# An antibody Fv against an archaeal CRM domain

The starting design was an antibody Fv modelled against a CRM domain-containing protein from Archaea. Its structures and binding effects, like those of every variant, came from computation rather than experiment.

Target: MAKDRFTPITVRIGKDGITDSVVSELSDQLSKRGLVKAKANRGMLNGSSERTDAFEGLADATGSLLVHSRGNIAVFWSGRS

Starting design: VH: QVQLVQSGAEVKKPGSSVKVSCKASGGTSRIRRISWVRQAPGQGLEWMGWIRLSSGTPNYAQKFQGRVIITADESSNTAYMELNSLKSEDTAVYYCAKTTFTPGSSEGGFGFWTITIWGQGTMVTVSS VL: DIVLTQTPLSLPVSLGDQASISCRSSQSFVDSSGDSFFHWYLQKPGQSPKLLIYKTSERYSGVPDRFSGSGSGTDFTLKISRVEAEDLGVYFCSQVYYSNTYTFGAGTKLELK

Predicted structure:
Amino acid sequence: MAKDRFTPITVRIGKDGITDSVVSELSDQLSKRGLVKAKANRGMLNGSSERTDAFEGLADATGSLLVHSRGNIAVFWSGRS
Amino acid sequence: QVQLVQSGAEVKKPGSSVKVSCKASGGTSRIRRISWVRQAPGQGLEWMGWIRLSSGTPNYAQKFQGRVIITADESSNTAYMELNSLKSEDTAVYYCAKTTFTPGSSEGGFGFWTITIWGQGTMVTVSS
Amino acid sequence: DIVLTQTPLSLPVSLGDQASISCRSSQSFVDSSGDSFFHWYLQKPGQSPKLLIYKTSERYSGVPDRFSGSGSGTDFTLKISRVEAEDLGVYFCSQVYYSNTYTFGAGTKLELK
Repeated sequence: MAKDRFTPITVRIGKDGITDSVVSELSDQLSKRGLVKAKANRGMLNGSSERTDAFEGLADATGSLLVHSRGNIAVFWSGRS
Repeated sequence: QVQLVQSGAEVKKPGSSVKVSCKASGGTSRIRRISWVRQAPGQGLEWMGWIRLSSGTPNYAQKFQGRVIITADESSNTAYMELNSLKSEDTAVYYCAKTTFTPGSSEGGFGFWTITIWGQGTMVTVSS
Repeated sequence: DIVLTQTPLSLPVSLGDQASISCRSSQSFVDSSGDSFFHWYLQKPGQSPKLLIYKTSERYSGVPDRFSGSGSGTDFTLKISRVEAEDLGVYFCSQVYYSNTYTFGAGTKLELK
């Protein structure tokens, strides 16, 4: 989506991984903005398959759509226009 | 709430194949992964494999590698499991199941996908 | 592969009893935080399995608080503080490990004396 290039990173996935607190933070932001960009910290996820599994998991846990991902960055959409 | 509806019971001869469908409907949750699990009469549960609907990428249990083919049609929210070279010991109820991501605790972890909602099952009987 | 061994295979009870079911895995598997992705399912006669407990001790939505899970390492336990008629059926333990691979115990049949 063209809008995802201008969305700032507002959720970071740290050394603790994908936890309930990360899910809650992303959910809160999606309720406010609809479109949220997250970044996994370097070295946390190795390989594109692991990154995709983790980002898909985060979309599942928040009830959102994974609309774009590249490297350690993913963009999530609430599904509401 | 999501429901998984499977195709009807089948009677097959040894050496043939069976293909079971699993359609997800209802609810607002996107179905992202479907697992297949079977249960022989009077016995326990045996995981066969899963598929990621978005990419059609399967992952198979080693026991079924080479005999099972799991596919999906994301546009219709339907997964399929095909088991080839059937034998009498393949007589079982075959379940599809939705998996849901289970995040790690507040103390960390990567989380895993948990089997949460099961279809009604499809009885496949293999007899001569 | 990880093998799960459930004991007992049959557990006769009276209604109101406390019940305890054990599951032992052939090897320990935990994530970086020490969490085990150990789950419990109940299959009532003629029905599909239903999730009761996930991640060792978390009750799934709608599961009564008389169900509790515990354990670590290779040893896991499901307890029912006060058995009701709706709790009868076969209980399966399950573990998720590498590449989201799943294994199940052989089951424990909870039945009336």

Residues were numbered sequentially along each chain, not by an antibody scheme. The heavy chain made the contacts, with none noted for the light chain. Heavy Arg32 and Arg33 in CDR-H1 and Arg52 in CDR-H2 faced an acidic target helix bearing Asp53, Glu56 and Asp60. CDR-H3 laid heavy Phe101 and Trp113 against that helix, set heavy Phe110 against target Leu45, and formed backbone hydrogen bonds with target Asp16, Ile18 and Asp20.

## The acidic helix and the Asp16 loop

The first variant swapped heavy Arg33 to Lys, Thr100 to Ser and Glu107 to Gly, and was predicted to be an improvement. Heavy Lys33 kept the salt bridge to target Asp53 but not to Glu56, while heavy Ser100, like the threonine, only grazed target Asp60. Heavy Arg52 also lost its bridge to target Glu56, and heavy Gly109 a backbone bond to target Asp16. These losses did not explain the gain, though removing a negative charge near target Asp16 may have helped. All three swaps entered the working design.

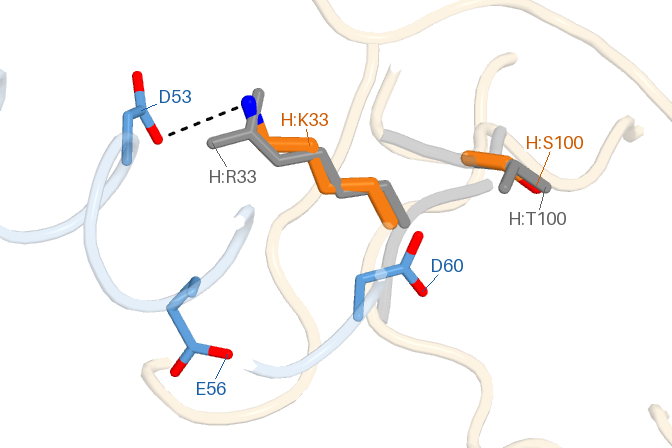
Heavy Arg33 to Lys and Thr100 to Ser near target Asp53, Glu56 and Asp60, with old side chains gray, new ones orange and target residues blue. Only one of the repeated predictions is pictured each time, with dashes for its possible hydrogen bonds; a bond that most other predictions lack is treated as absent in the text.

For predicted binding, heavy Ser105 to Thr with Gly108 to Ser was neutral. Heavy position 105 brushed target Thr19 either way. Heavy Ser108 lost the glycine's backbone hydrogen bond to target Asp16, but heavy Gly109 regained one, perhaps compensating. Neither swap was kept.

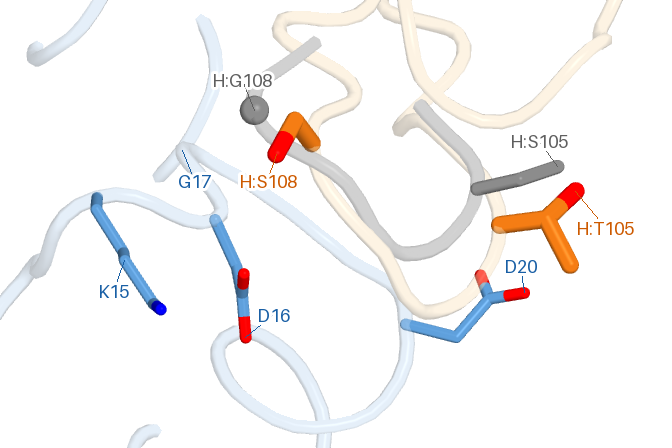
Heavy Gly108 to Ser and Ser105 to Thr beside target Lys15, Asp16, Gly17 and Asp20.

## CDR-H1 and the aromatic residues of CDR-H3

Swapping heavy Arg30 to Leu probably left binding unchanged, according to the prediction. The arginine had rested against Leu65 on a target strand, whereas the leucine only skimmed target Leu65 and Asp60. That contact seemed to matter little, and the arginine stayed.

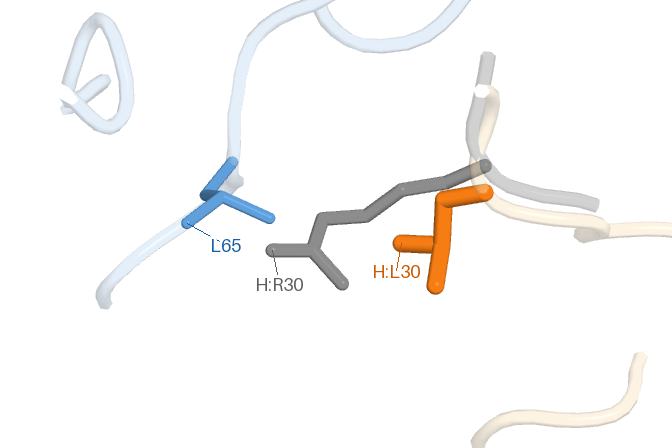
Heavy Arg30 to Leu beside target Leu65.

With heavy Phe101 to Leu, Ser105 to Asn and Phe110 to Glu, predicted binding appeared greatly diminished. The complex could not be modelled with confidence, so the new contacts were unknown. Heavy Phe101 had covered target Ile18, Gly57 and Asp60, heavy Phe110 had met target Gly17, Met44 and Leu45, and heavy Ser105 had made little contact. Removing both rings and putting a charge by a nonpolar patch plausibly did the damage. The variant was dropped.

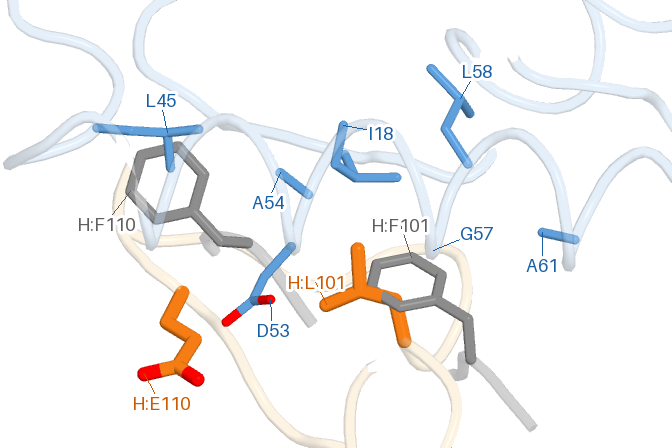
Heavy Phe101 to Leu and Phe110 to Glu, with target Ile18, Leu45, Gly57 and nearby residues.

Heavy Arg32 to Tyr, on its own, gave a large predicted improvement. The tyrosine kept the arginine's contacts with target Ala59 and Asp60 and its hydrogen bond to the target Ser64 backbone, and also lay against target Glu56. The arginine's salt bridge to target Asp60 disappeared, but heavy Lys98 formed one instead, and heavy Arg52 regained its bridge to target Glu56. The flat ring probably fitted the helix better while leaving its charges to other partners. The swap joined the working design.

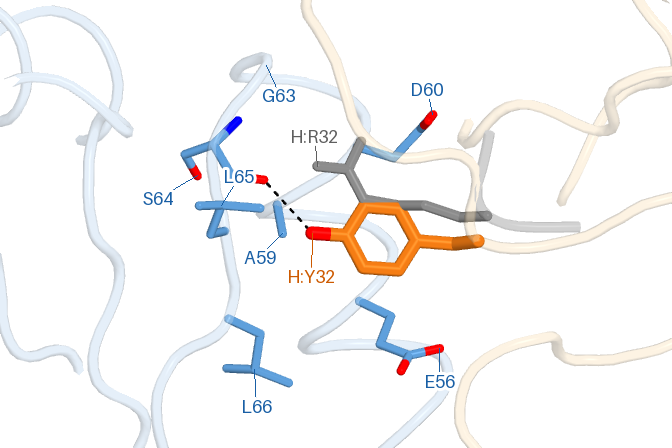
Heavy Arg32 to Tyr among target Glu56, Ala59, Asp60 and Ser64.

## The CDR-H3 backbone and its flanks

The pairing of heavy Gly104 to Val and Trp113 to Tyr was neutral for computed binding. Heavy Val104 kept the backbone bond to target Ile18, added one to Asp20 and leaned on Thr19. Heavy Tyr113 traded the tryptophan's packing against target Glu56, Gly57 and Asp60 for contact with Asp53 and hydrogen bonds to the Asp53 and Gly57 backbone. Heavy Arg52 lost its bridge to target Glu56. Gains and losses may have cancelled, and the working design stood.

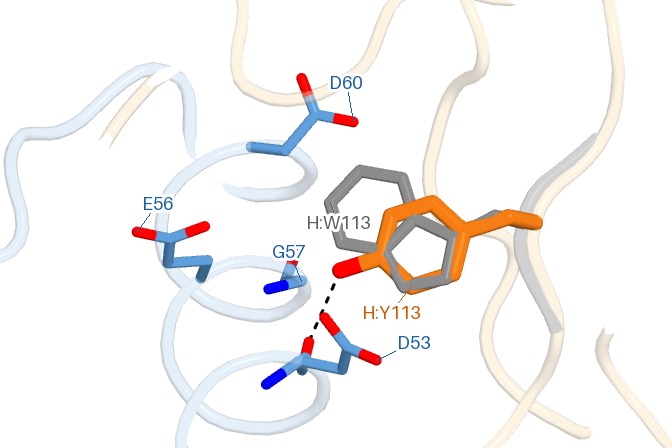
Heavy Trp113 to Tyr over target Asp53, Glu56, Gly57 and Asp60.

The variant carrying only heavy Gly104 to Arg was predicted to bind about as well as the working design. It too added a backbone bond to target Asp20, but heavy Gly108 and Gly109 lost theirs to target Lys15, Asp16 and Ile18. The position seemed to work through its main chain, and the glycine was retained.

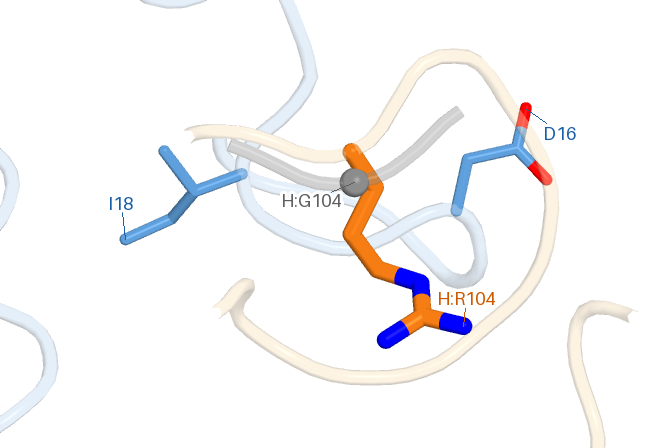
Heavy Gly104 to Arg near target Asp16 and Ile18.

## Heavy position 32 and the surrounding loops

In the presence of heavy Arg30 to Asn, Tyr32 to Gly and Phe110 to Trp, modelled binding fell sharply. Heavy Asn30 left target Leu65 and hydrogen-bonded to the Ser64 backbone. Heavy Trp110 extended the phenylalanine's contacts to target Ile13, Gly17 and Ile18, and bonded to the Met44 backbone. Heavy Gly32, however, scarcely reached target Asp60. Losing the tyrosine likely outweighed the added contacts, though the swaps were not separated. None was kept.

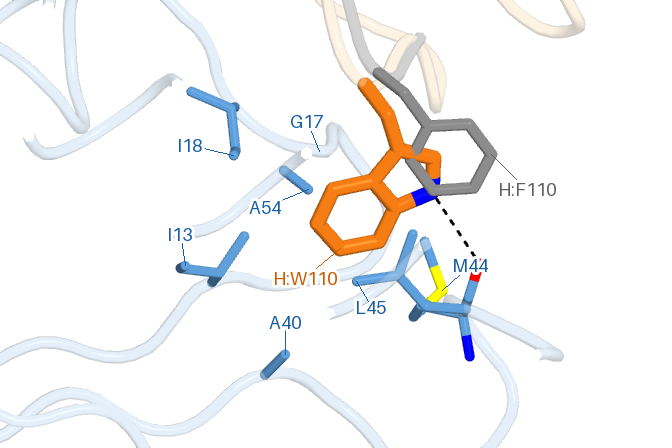
Heavy Phe110 to Trp among target Ile13, Gly17, Ile18, Met44 and Leu45.

Heavy Tyr32 to Gln with Gly108 to Arg amounted to a large predicted setback. Of the tyrosine's partners, the glutamine held only target Asp60, and heavy Arg108 lost the backbone bonds to target Lys15 and Asp16. Serine at heavy 108 had been tolerated, which pointed toward the missing ring, although the bulkier arginine could have contributed. Both were discarded.

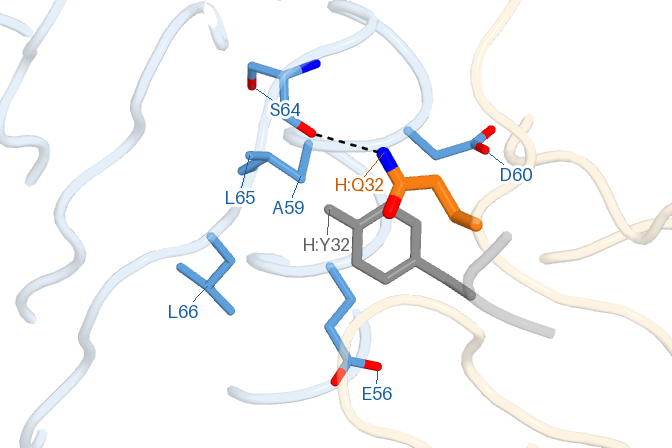
Heavy Tyr32 to Gln near target Glu56, Ala59, Asp60 and Ser64.

For binding to the target, heavy Tyr32 to Asn with Arg52 to Gln was computed to be strongly detrimental. Heavy Asn32 hydrogen-bonded to target Asp60 but no longer reached Glu56, Ala59 or Ser64. Heavy Gln52 still touched target Glu56 but, being uncharged, could not bridge to it or to Asp53. The heavy Lys98 bridge to target Asp60 also went. Less packing and less charge pairing probably both counted, and the variant was set aside.

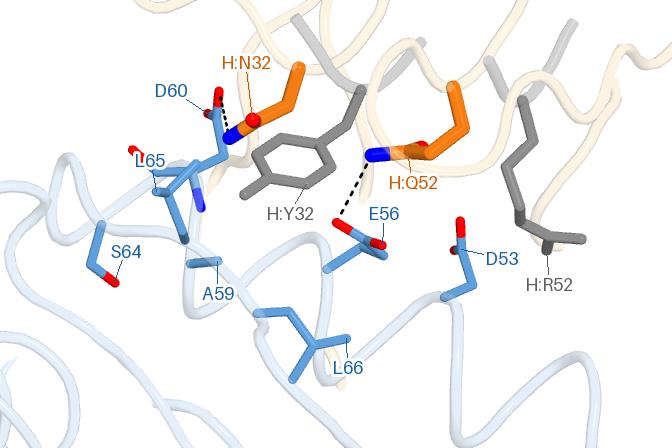
Heavy Tyr32 to Asn and Arg52 to Gln facing target Asp53, Glu56 and Asp60.

## Along CDR-H3 and across the helix

Swapping heavy Arg30 to Lys, Pro103 to Gln and Gly104 to Ala was probably neutral, as modelled. Heavy Lys30 still met target Leu65, and heavy Ala104 kept the backbone bond to target Ile18. Heavy Gln103 preserved the proline's contacts with target Thr19, Asp20 and Val23, adding contact with Ile18 and a hydrogen bond to Asp20. Such a bond may merely replace one to water. The working design was unchanged.

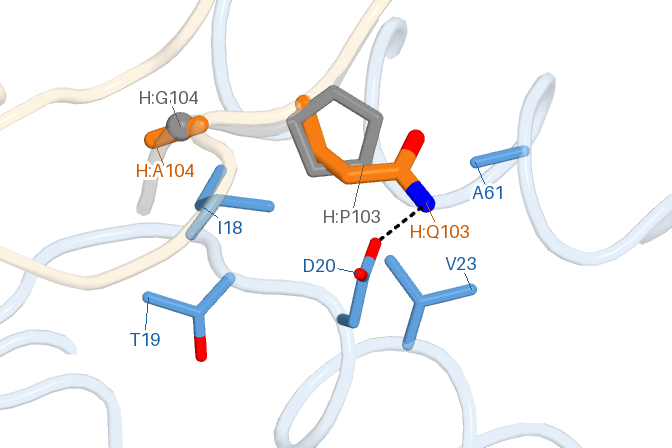
Heavy Pro103 to Gln and Gly104 to Ala beside target Ile18, Thr19, Asp20 and Val23.

With heavy Phe101 to His and Gly108 to Asp, predicted binding appeared much weaker. The more polar histidine kept its backbone bond to target Asp60 and still met Ile18 and Gly57, but no longer lay against Asp60. Heavy Asp108 lost the backbone bonds to target Lys15 and Asp16 and brought a like charge near the latter. Either swap could have been responsible, and neither was adopted.

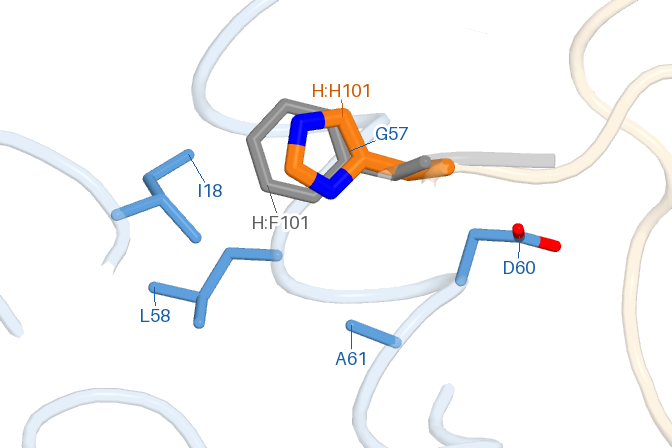
Heavy Phe101 to His near target Ile18, Gly57 and Asp60.

Heavy Tyr32 to Glu with Ser105 to Arg came out as a large setback in the prediction. The glutamate lost the tyrosine's contacts and sat close to target Glu56, where repulsion would be expected. Heavy Arg105, like the serine, only brushed target Asp16 and Thr19, making the glutamate the likelier cause. The variant was rejected.

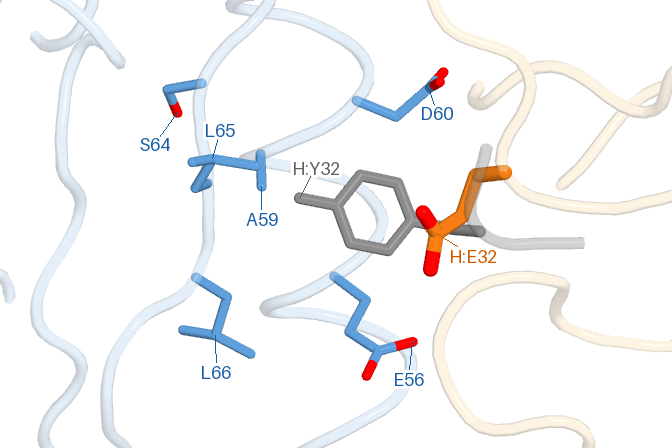
Heavy Tyr32 to Glu near target Glu56, Ala59 and Asp60.

## The helix and the Leu45 patch

Together, heavy Tyr32 to Glu, Lys33 to Ser and Phe110 to Gly were strongly detrimental to predicted binding. No reliable binding arrangement emerged. The swaps removed the ring on the helix, the charge paired with target Asp53 and the side chain covering target Met44 and Leu45, so the blame could not be apportioned. None was carried forward.

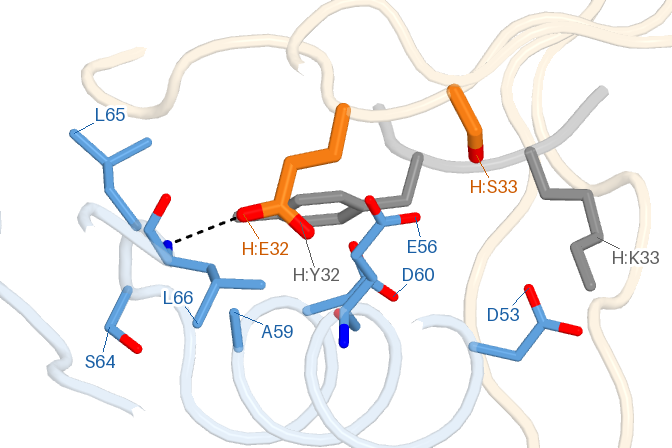
Heavy Tyr32 to Glu and Lys33 to Ser, with target Asp53, Glu56 and Asp60.

The variant with heavy Ser106 to Gly and Phe110 to Leu was probably a better binder, by the prediction. Heavy Gly106 reduced the serine's contact with target Asp16 to a graze. Heavy Leu110 kept target Leu45 and exchanged Met44 for Ile18 and Glu50. The branched side chain may have fitted better, or the glycine may have eased the loop's bend. Both swaps were kept.

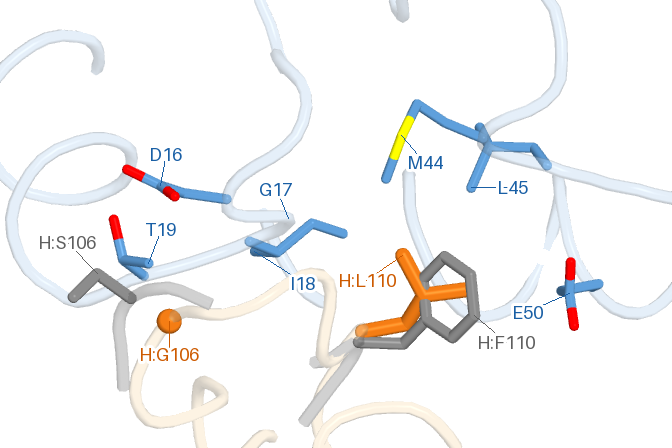
Heavy Phe110 to Leu and Ser106 to Gly near target Asp16, Ile18, Leu45 and Glu50.

## What the target wanted from a binder

That variant was the best overall, with a confidently modelled interface and far better predicted binding than the start. It carried heavy Tyr32, Lys33, Ser100, Gly106, Gly107 and Leu110, with the light chain unchanged.

Final design: VH: QVQLVQSGAEVKKPGSSVKVSCKASGGTSRIYKISWVRQAPGQGLEWMGWIRLSSGTPNYAQKFQGRVIITADESSNTAYMELNSLKSEDTAVYYCAKTSFTPGSGGGGLGFWTITIWGQGTMVTVSS VL: DIVLTQTPLSLPVSLGDQASISCRSSQSFVDSSGDSFFHWYLQKPGQSPKLLIYKTSERYSGVPDRFSGSGSGTDFTLKISRVEAEDLGVYFCSQVYYSNTYTFGAGTKLELK

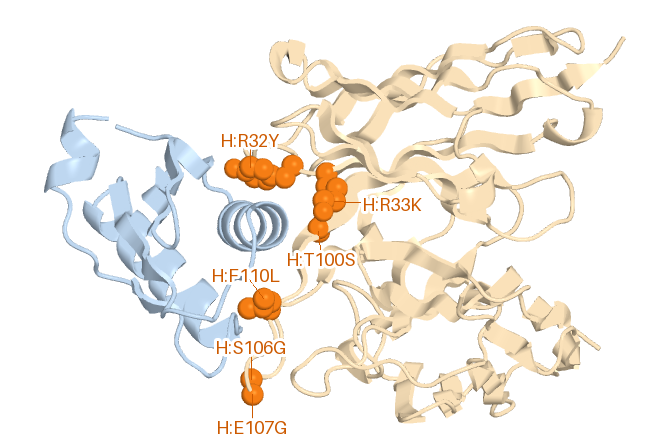
The whole final complex, with the target pale blue, the binder pale orange and side chains that differ from the start as orange spheres.

The predictions most clearly favored tyrosine at heavy 32, lying across target Glu56, Ala59 and Asp60 and bonding to the backbone just beyond. Around it, the best design paired positive charges at heavy 33, 52 and 98 with the helix's acids. Nonpolar side chains appeared to suit heavy 101 (phenylalanine) and 110 (leucine or phenylalanine), with an aromatic at heavy 113. A glycine-rich stretch at heavy 106 to 109 followed the target's Lys15 to Ile18 loop, holding it through backbone hydrogen bonds. Heavy 30, 103 and 104 tolerated the alternatives in the neutral variants.

The predictions argued against small, amide or acidic residues at heavy 32, replacing heavy Phe101, removing the positive charges, and putting a charge at heavy 108 or glutamate or glycine at heavy 110. Each of these warnings rested on swaps made in combination, so they were less certain than the preference for tyrosine over arginine at heavy 32.